Substitutions in a nanobody against a Thermoprotei lipoate-protein ligase

The starting design was a 117-residue nanobody (VHH) modelled against a lipoate-protein ligase from Thermoprotei, whose sequence here may be just one domain of the enzyme. Every structure and outcome below came from computational prediction, and none was measured in an experiment.

Target sequence: MLRKFVFKAKKGLIRVKVDANGTIHEIQITGDFFIYPEEALPLLEKKLIGTPYEKEEVKRAISSFVRENNVQMPFVTEEDFVRAIMGES

Starting nanobody: EVQLVESGGGLVQPGGSLTLSCAASGFLVSSAPMAWYRQAPGKKRELVAFITREDETDYMDSVKGRFTISRDNAKNSVYLQMNSLRAEDTAVYYCAANLKRKRQYSWGQGTLVTVSS

A model of the two together, with the target as the first chain:
């Protein structure tokens, strides 16, 4: 099932297009944020494919990815991304 | 063709000021989030400041109150005003654009800022 969300972080927007049926089949994350290394975002999208579409599973996937890849997100949080992906306002 | 060209770097004494400019071509600066990064020798590139499409701004803690990012749509340019410069601000400064659906940011070549007594 295709879902589209827009989440307002403290500064800027996170936009998510996610297609999930029990698990994530496709996901696209864009918006008004910067992360480093810049390649981290497409790699996170790839990591999320196959993840159960459940808040704790998505949270775990993001947290391990950020830690394992030394991702820097000085103006957005892991929680912001989790909420954006799960469609929480 | 997307291009970002930084200018305005140079040698300045501590406490001094510089204005960096980032001239964009191939896209409108109003249509994308824009940022300044910097990289000091031997360090990772770090995000310094960003400006959203709606002109919301934020800064890394060490530059808040000293640096200001701004956008001039008529000149298709982004600026970084740097005041009260410190030796720790010495770095190559890069302009970046987060263009829709690109897998990588668009980067300029960088401009060197040296803060030295």
């Amino acid at each position: 099932m295709l879902r589209k969300f827009v989440f307002k972080a403290k500064k800027g927007l996170i936009r998510v297009k996610v297609d999930a049926n029990g698990t994530i089949h496709e996901i696209q994350i864009t918006g008004d944020f910067f992360i480093y290394p810049e390649e981290a975002l497409p790699l996170l999208e790839k990591k999320l494919i196959g993840t159960p579409y459940e808040k704790e599973e998505v949270k775990r996937a993001i947290s391990s990815f950020v830690r394992e890849n030394n991702v820097q997100m000085p103006f957005v949080t892991e929680e912001d991304f989790v909420r954006a992906i799960m469609g929480e306002s | 063709e997307v291009q970002l060209v930084e200018s305005g770097g140079g040698l300045v004494q501590p406490g001094g000021s510089l204005t960096l400019s980032c001239a964009a071509s191939g896209f409108l600066v109003s249509s994308a989030p824009m940022a300044w990064y910097r990289q000091a020798p031997g360090k990772k590139r770090e995000l310094v400041a960003f400006i959203t499409r709606e002109d919301e701004t934020d800064y890394m803690d060490s530059v808040k109150g000293r640096f200001t990012i701004s956008r001039d749509n008529a000149k298709n340019s982004v600026y970084l005003q740097m005041n009260s410069l410190r030796a720790e601000d010495t770095a190559v400064y890069y302009c970046a654009a987060n263009l829709k659906r690109k897998r990588q940011y668009s980067w300029g070549q960088g401009t060197l800022v040296t803060v030295s007594s």

Residues are numbered sequentially along each chain, not by an antibody scheme. The nanobody sat over the target loop running from Asp32 to Tyr36, with side chains from all three CDRs and the framework gathered around target Phe34. On one side, CDR2 met target Lys8, Lys11, Gly12, Asp32 and Phe75. On the other, CDR3 hydrogen-bonded to the backbone of target Gly31, Phe33 and Ile35 and reached the helical residues Glu38, Pro42 and Glu45.

The first mutant, P33A, was predicted to strengthen binding relative to the starting design. The CDR1 proline had rested against target Asp32 and Phe34, and alanine kept both contacts, while binder Arg53 now packed against Asp32, its salt-bridge partner. Removing the rigid ring may have let the neighbouring loops settle more closely around the target. Ala33 was carried forward.

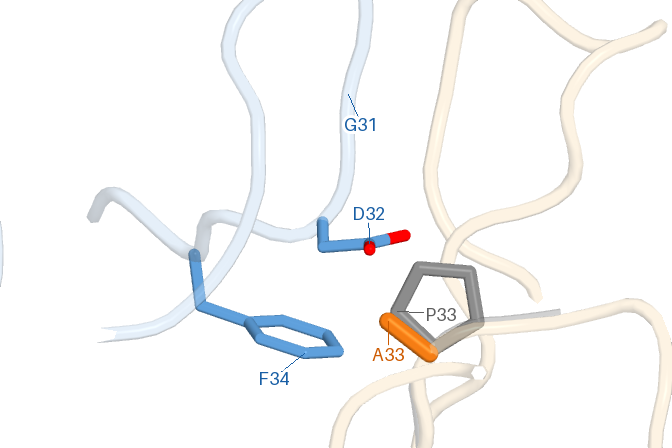
P33A, with the old side chain in gray, the new one in orange, and target Gly31, Asp32 and Phe34 in blue. In every panel, a dashed line is a polar contact in that particular model; the text counts only contacts that most of the models share.

With Y105N, in CDR3, predicted affinity was lower than for the best design so far. Tyrosine had lain against target Phe34 and Glu38, hydrogen-bonded to the backbone of Ile35, and bonded to Glu38 through its own backbone. Asparagine retained only the Phe34 contact. Although it can form hydrogen bonds, it was probably too short to span the surface that the aromatic ring and its hydroxyl had covered. Tyr105 stayed.

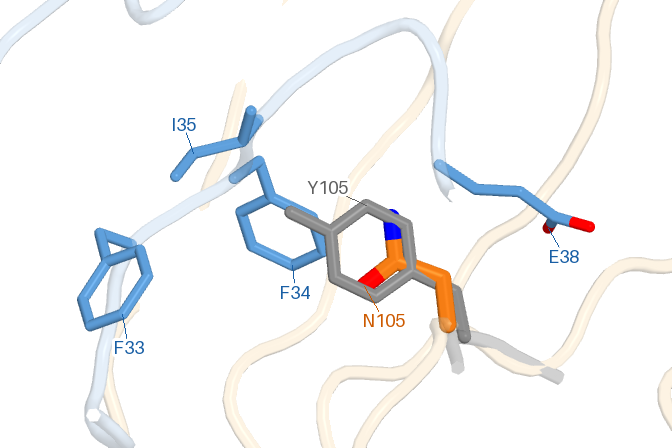
Y105N beside target Phe33, Phe34, Ile35 and Glu38.

T52S, in CDR2, had a strongly negative predicted effect. Threonine had packed against target Asp32, whereas serine only grazed Lys11, and binder Glu56 lost its hydrogen bond to the backbone of target Gly12. Threonine and serine differ by a single methyl group, which suggested that the branched side chain both filled space and helped hold CDR2 in position. The substitution was dropped.

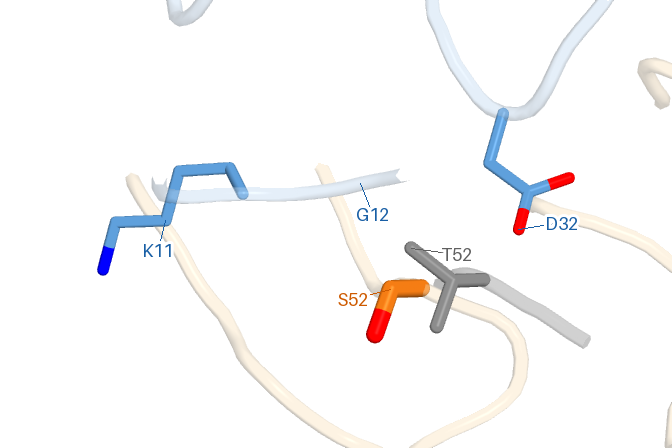
T52S with target Lys11, Gly12 and Asp32.

The CDR3 substitution N98F was predicted to destabilize the complex greatly. Asparagine had hydrogen-bonded to the backbone of target Gly31 and Phe33 while touching Phe34. Phenylalanine kept the Phe34 contact and reached Leu41, but had no polar group to make those bonds. Other contacts shifted too: binder Tyr105 lost its backbone hydrogen bond to target Glu38, and binder Lys100 came near the like charge of target Arg15. Extra hydrophobic contact apparently could not make up for the disrupted polar pairing, and Asn98 was retained.

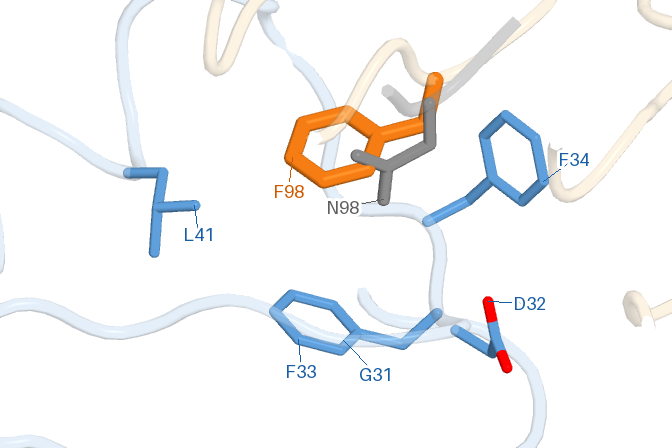
N98F among target Gly31, Asp32, Phe33, Phe34 and Leu41.

At the same position, N98G also gave much lower predicted affinity and was set aside. Glycine made neither hydrogen bond and hardly reached target Phe34, and binder Glu56 stopped packing on target Lys11, as it had with phenylalanine. Since a bulky residue and a minimal one both fared badly, the likeliest common cause was loss of the amide that paired with the target backbone.

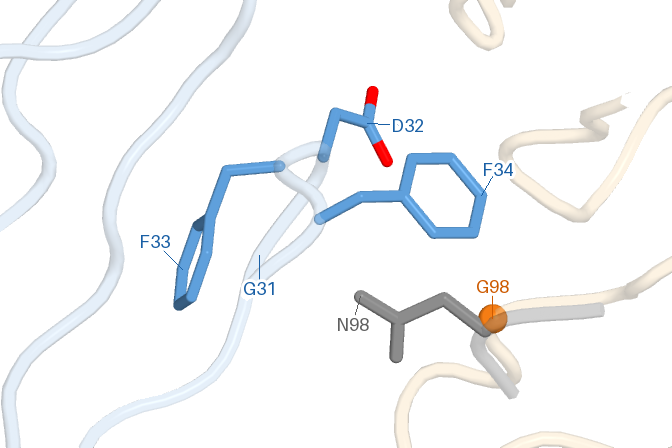
N98G against the target stretch from Gly31 to Phe34.

A33H, back in CDR1, was predicted to weaken binding severely. Histidine touched target Asp32 and Phe34 just as alanine had, but packing was lost elsewhere, between binder Tyr37, Leu47 and Phe50 and target Phe34, Phe75 and Lys11, respectively. The larger ring seemed to push the nanobody into a poorer seating. Together with the proline comparison, this pointed to a site best suited to a small side chain, and alanine remained.

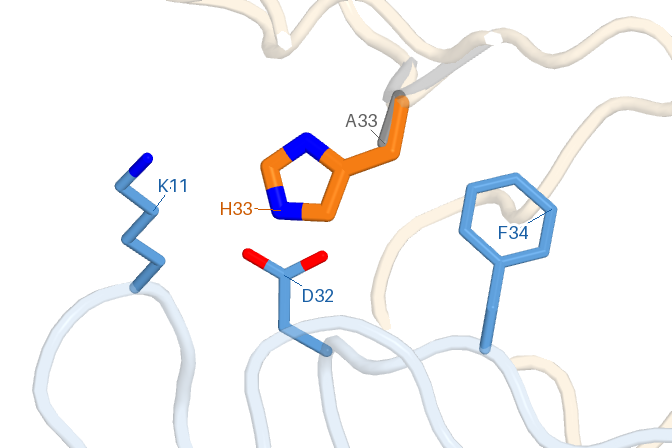
A33H, with the old binder laid onto the new pose, near target Lys11, Asp32 and Phe34.

Y59N left predicted affinity about the same. This CDR2 tyrosine had only brushed target Phe75, and asparagine did likewise. The ring apparently contributed little to the interface, so little was lost with it. The best design so far did not change.

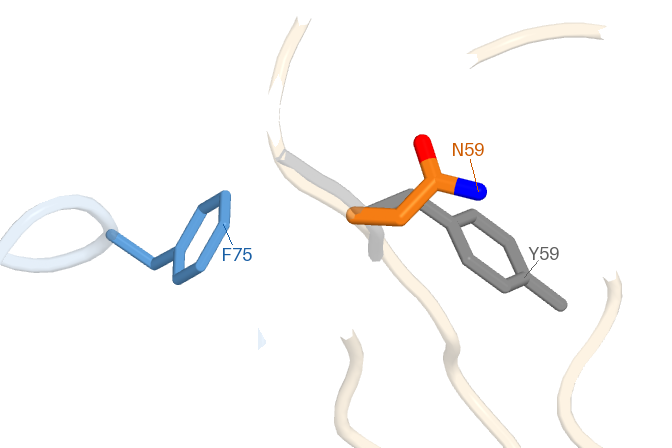
Y59N and target Phe75.

For A96V, at the base of CDR3, the predicted effect was positive. Alanine had scarcely reached target Phe34, while valine packed against it. Its two additional methyl groups probably filled a gap beside the aromatic ring, adding hydrophobic contact without displacing the neighbours. Val96 joined Ala33 in the best design so far.

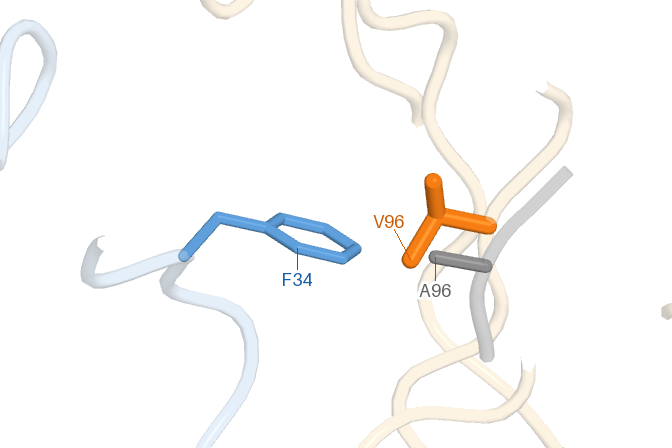
A96V next to target Phe34.

K100E, further along CDR3, was predicted to stabilize the complex. Lysine had made no lasting contact with the target. Glutamate formed a salt bridge with target Arg15, and it both hydrogen-bonded to and packed against Thr30. The charge reversal plausibly helped because a carboxylate complements an arginine and can accept a hydrogen bond from a threonine, giving an idle position two partners on the target's strands. Glu100 was carried forward with Ala33 and Val96.

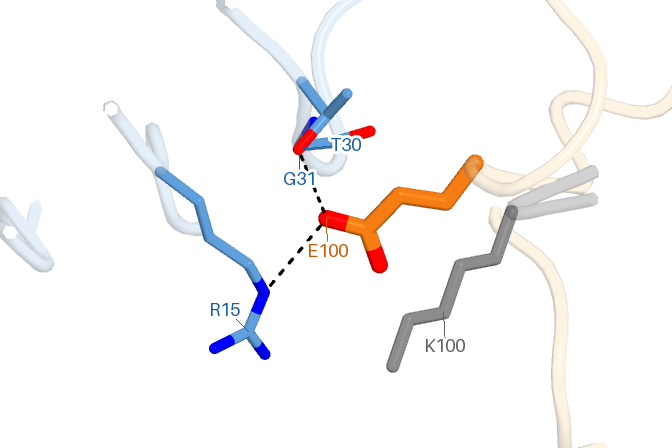
K100E with target Arg15, Thr30 and Gly31.

Predicted affinity was lower with A35V, in CDR1. Both alanine and valine packed on target Phe34, so the differences lay nearby: binder Phe50 traded its contact with target Lys11 for one with Asp32, and binder Arg103 gained a hydrogen bond to the backbone of target Ile29. These changes did not clearly explain the loss, though alanine may already have filled the available space. The same exchange that had helped at position 96 was not kept here.

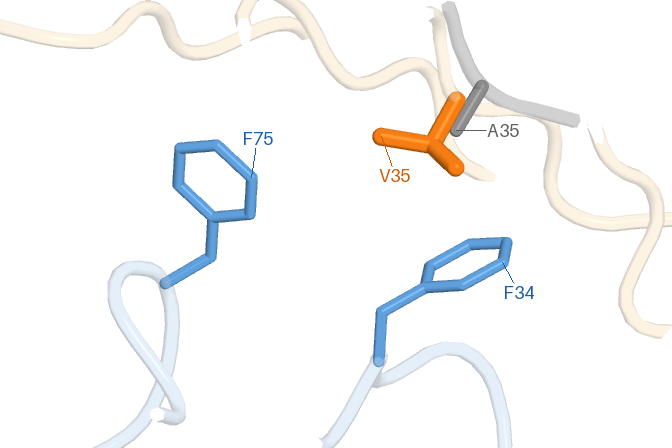
A35V near target Phe34 and Phe75.

The CDR2 mutant E56W was predicted to bind far more weakly. Glutamate had formed a salt bridge with target Lys8, packed on Lys11 and hydrogen-bonded to the backbone of Gly12. Tryptophan preserved only the Lys11 packing. Binder Thr52 also lost a contact with target Gly12, and the backbone of binder Thr57 lost its hydrogen bond to target Lys11. The carboxylate appeared to anchor this whole stretch of CDR2 to the lysine-rich patch, and Glu56 stayed.

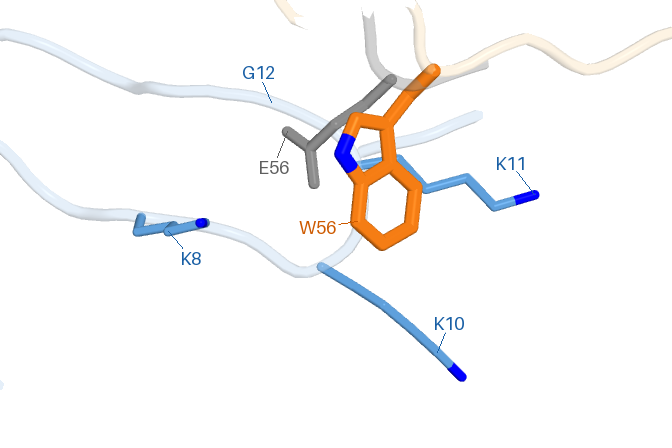
E56W facing target Lys8, Lys10, Lys11 and Gly12.

A35W had a large negative predicted effect and was not adopted. Where alanine had touched only target Phe34, tryptophan also reached Asp32 and Phe33. However, binder Ala33, Phe50 and Val96 all lost their packing on target Phe34, even as binder Trp107 gained it. The indole probably crowded out the residues that had enclosed the target ring. This fitted the milder loss with valine, since the penalty at position 35 grew with side-chain size.

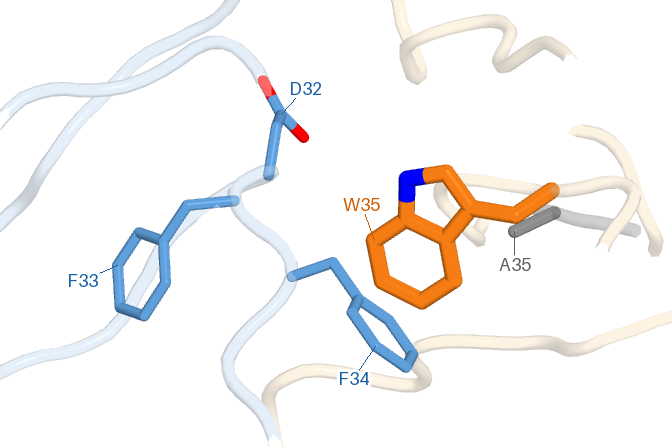
A35W alongside target Asp32, Phe33 and Phe34.

The predicted effect of Y59H was neutral. Histidine, like tyrosine, made only glancing contact with target Phe75, so a smaller and more polar ring seemed to find no new partner at this edge of the interface. Tyr59 was left in place.

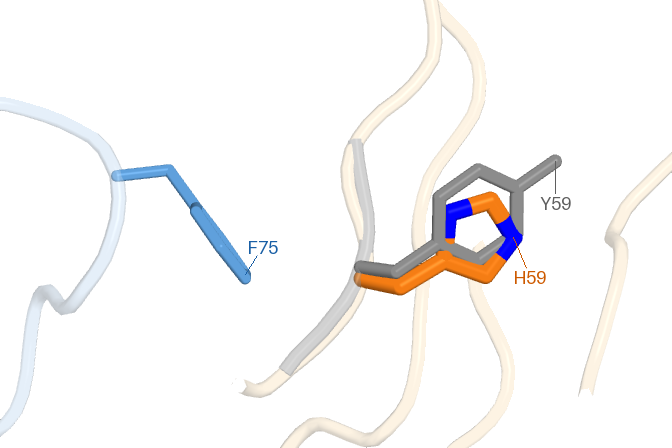
Y59H shown with target Phe75.

D58G, in CDR2, made no appreciable difference to predicted binding. In the best design so far, aspartate packed on target Lys11 and Phe75 and formed a salt bridge with Lys11. Glycine kept only a faint contact with that lysine, and binder Glu100 came close to the like-charged target Asp32. The contacts did not explain why this cost so little, a reminder that a modelled salt bridge need not contribute much. The substitution was not carried forward.

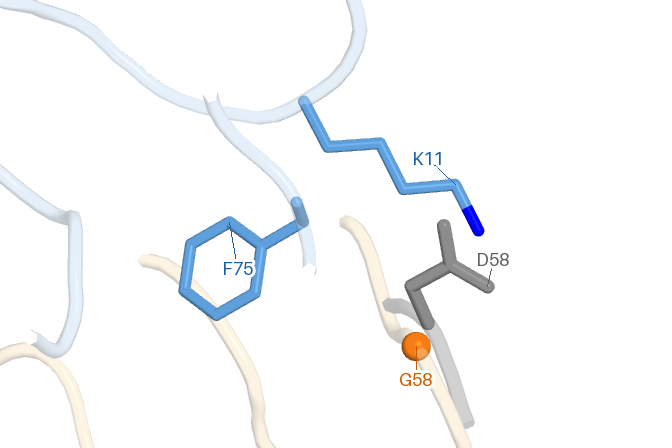
D58G beside target Lys11 and Phe75.

E56I was predicted to destabilize the complex substantially. Isoleucine still lay against target Lys11 but gave up the salt bridge to Lys8 and the hydrogen bond to Gly12. As with tryptophan, binder Thr52 and Thr57 lost their respective contacts with target Gly12 and Lys11, and here binder Phe50 also left Lys11. Two hydrophobic residues of very different size had now produced similar losses, implicating the missing carboxylate more than bulk. Glutamate was again retained.

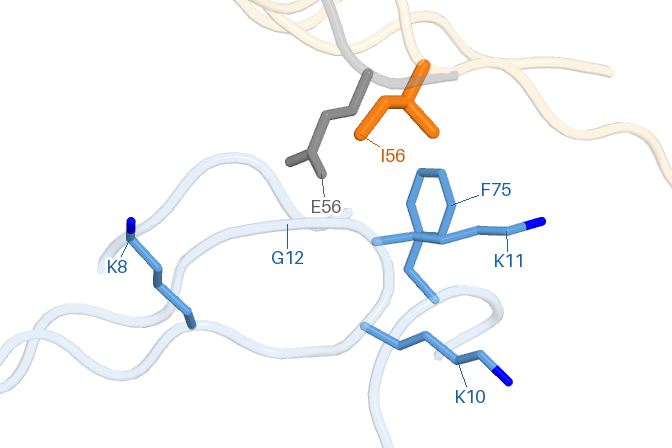
E56I with target Lys8, Lys10, Lys11, Gly12 and Phe75.

With Y59F, the predicted stability of the complex was essentially unchanged. Removing the hydroxyl left the same marginal contact with target Phe75. Asparagine, histidine and phenylalanine had all been tolerated, suggesting that position 59 lay outside the working interface. Tyrosine stayed.

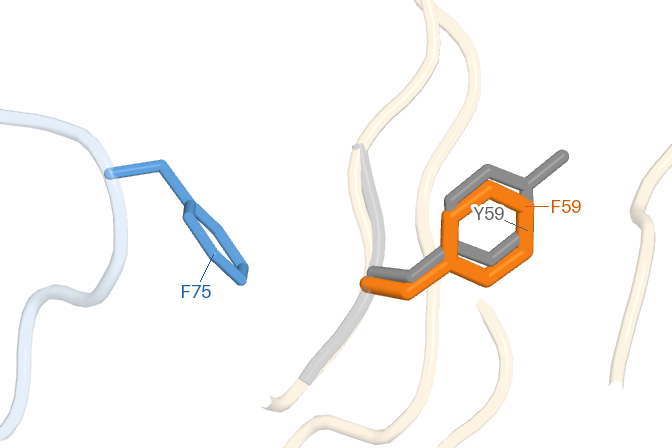
Y59F near target Phe75.

R103L, in CDR3, was predicted neither to strengthen nor to weaken binding. Arginine had formed a salt bridge with target Glu45, whereas leucine merely skimmed Glu38. Meanwhile, binder Arg45 and Arg53 gained backbone hydrogen bonds to target Gln72 and Asp32, respectively. These may have offset the loss, or the salt bridge may have been worth little to begin with. Arg103 was kept.

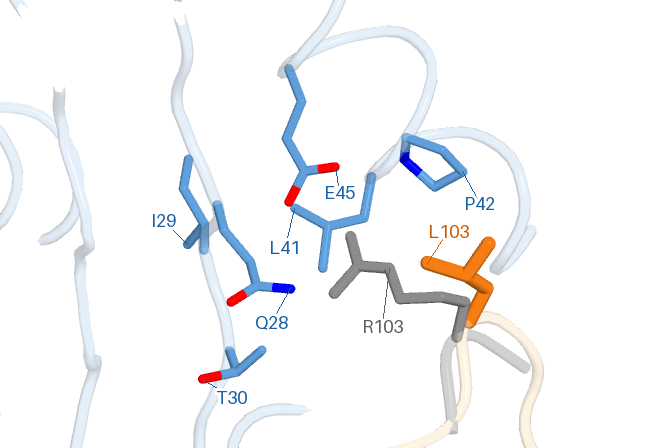
R103L with target Gln28, Ile29, Thr30, Leu41, Pro42 and Glu45.

The best design overall was P33A/A96V/K100E. Its predicted affinity was far higher than that of the starting nanobody, and its interface was modelled with confidence.

Final nanobody: EVQLVESGGGLVQPGGSLTLSCAASGFLVSSAAMAWYRQAPGKKRELVAFITREDETDYMDSVKGRFTISRDNAKNSVYLQMNSLRAEDTAVYYCVANLERKRQYSWGQGTLVTVSS

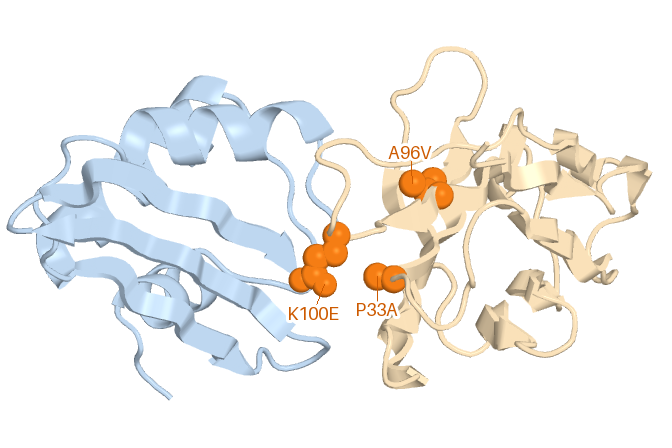
The final complex, with the target in pale blue, the binder in pale orange and the P33A/A96V/K100E side chains as orange spheres.

Taken together, the predictions favored a binder that enclosed target Phe34 with closely fitted side chains: alanine at binder positions 33 and 35, valine at 96, and a tyrosine at 105 that also reached target Ile35 and Glu38. Around this core they favored specific polar partners. Binder Asn98 supplied an amide for the backbone of target Gly31 and Phe33, binder Glu56 a carboxylate for target Lys8 and Gly12, and binder Glu100 another for target Arg15 and Thr30. The branched binder Thr52 fitted against target Gly12 and Asp32. Binder Leu47, Phe50, Arg53 and Trp107 also made contacts, but their importance was not tested.

The predictions argued against adding bulk at binder positions 33 and 35, trimming Thr52 or Tyr105, removing the amide at 98, or placing a hydrophobic residue at 56. Positions 58, 59 and 103 tolerated the substitutions tried, even where a salt bridge was lost. The polar contacts most worth preserving appeared to be those made to the target's backbone, since every substitution at 56, 98 or 105 removed such bonding and lowered predicted affinity.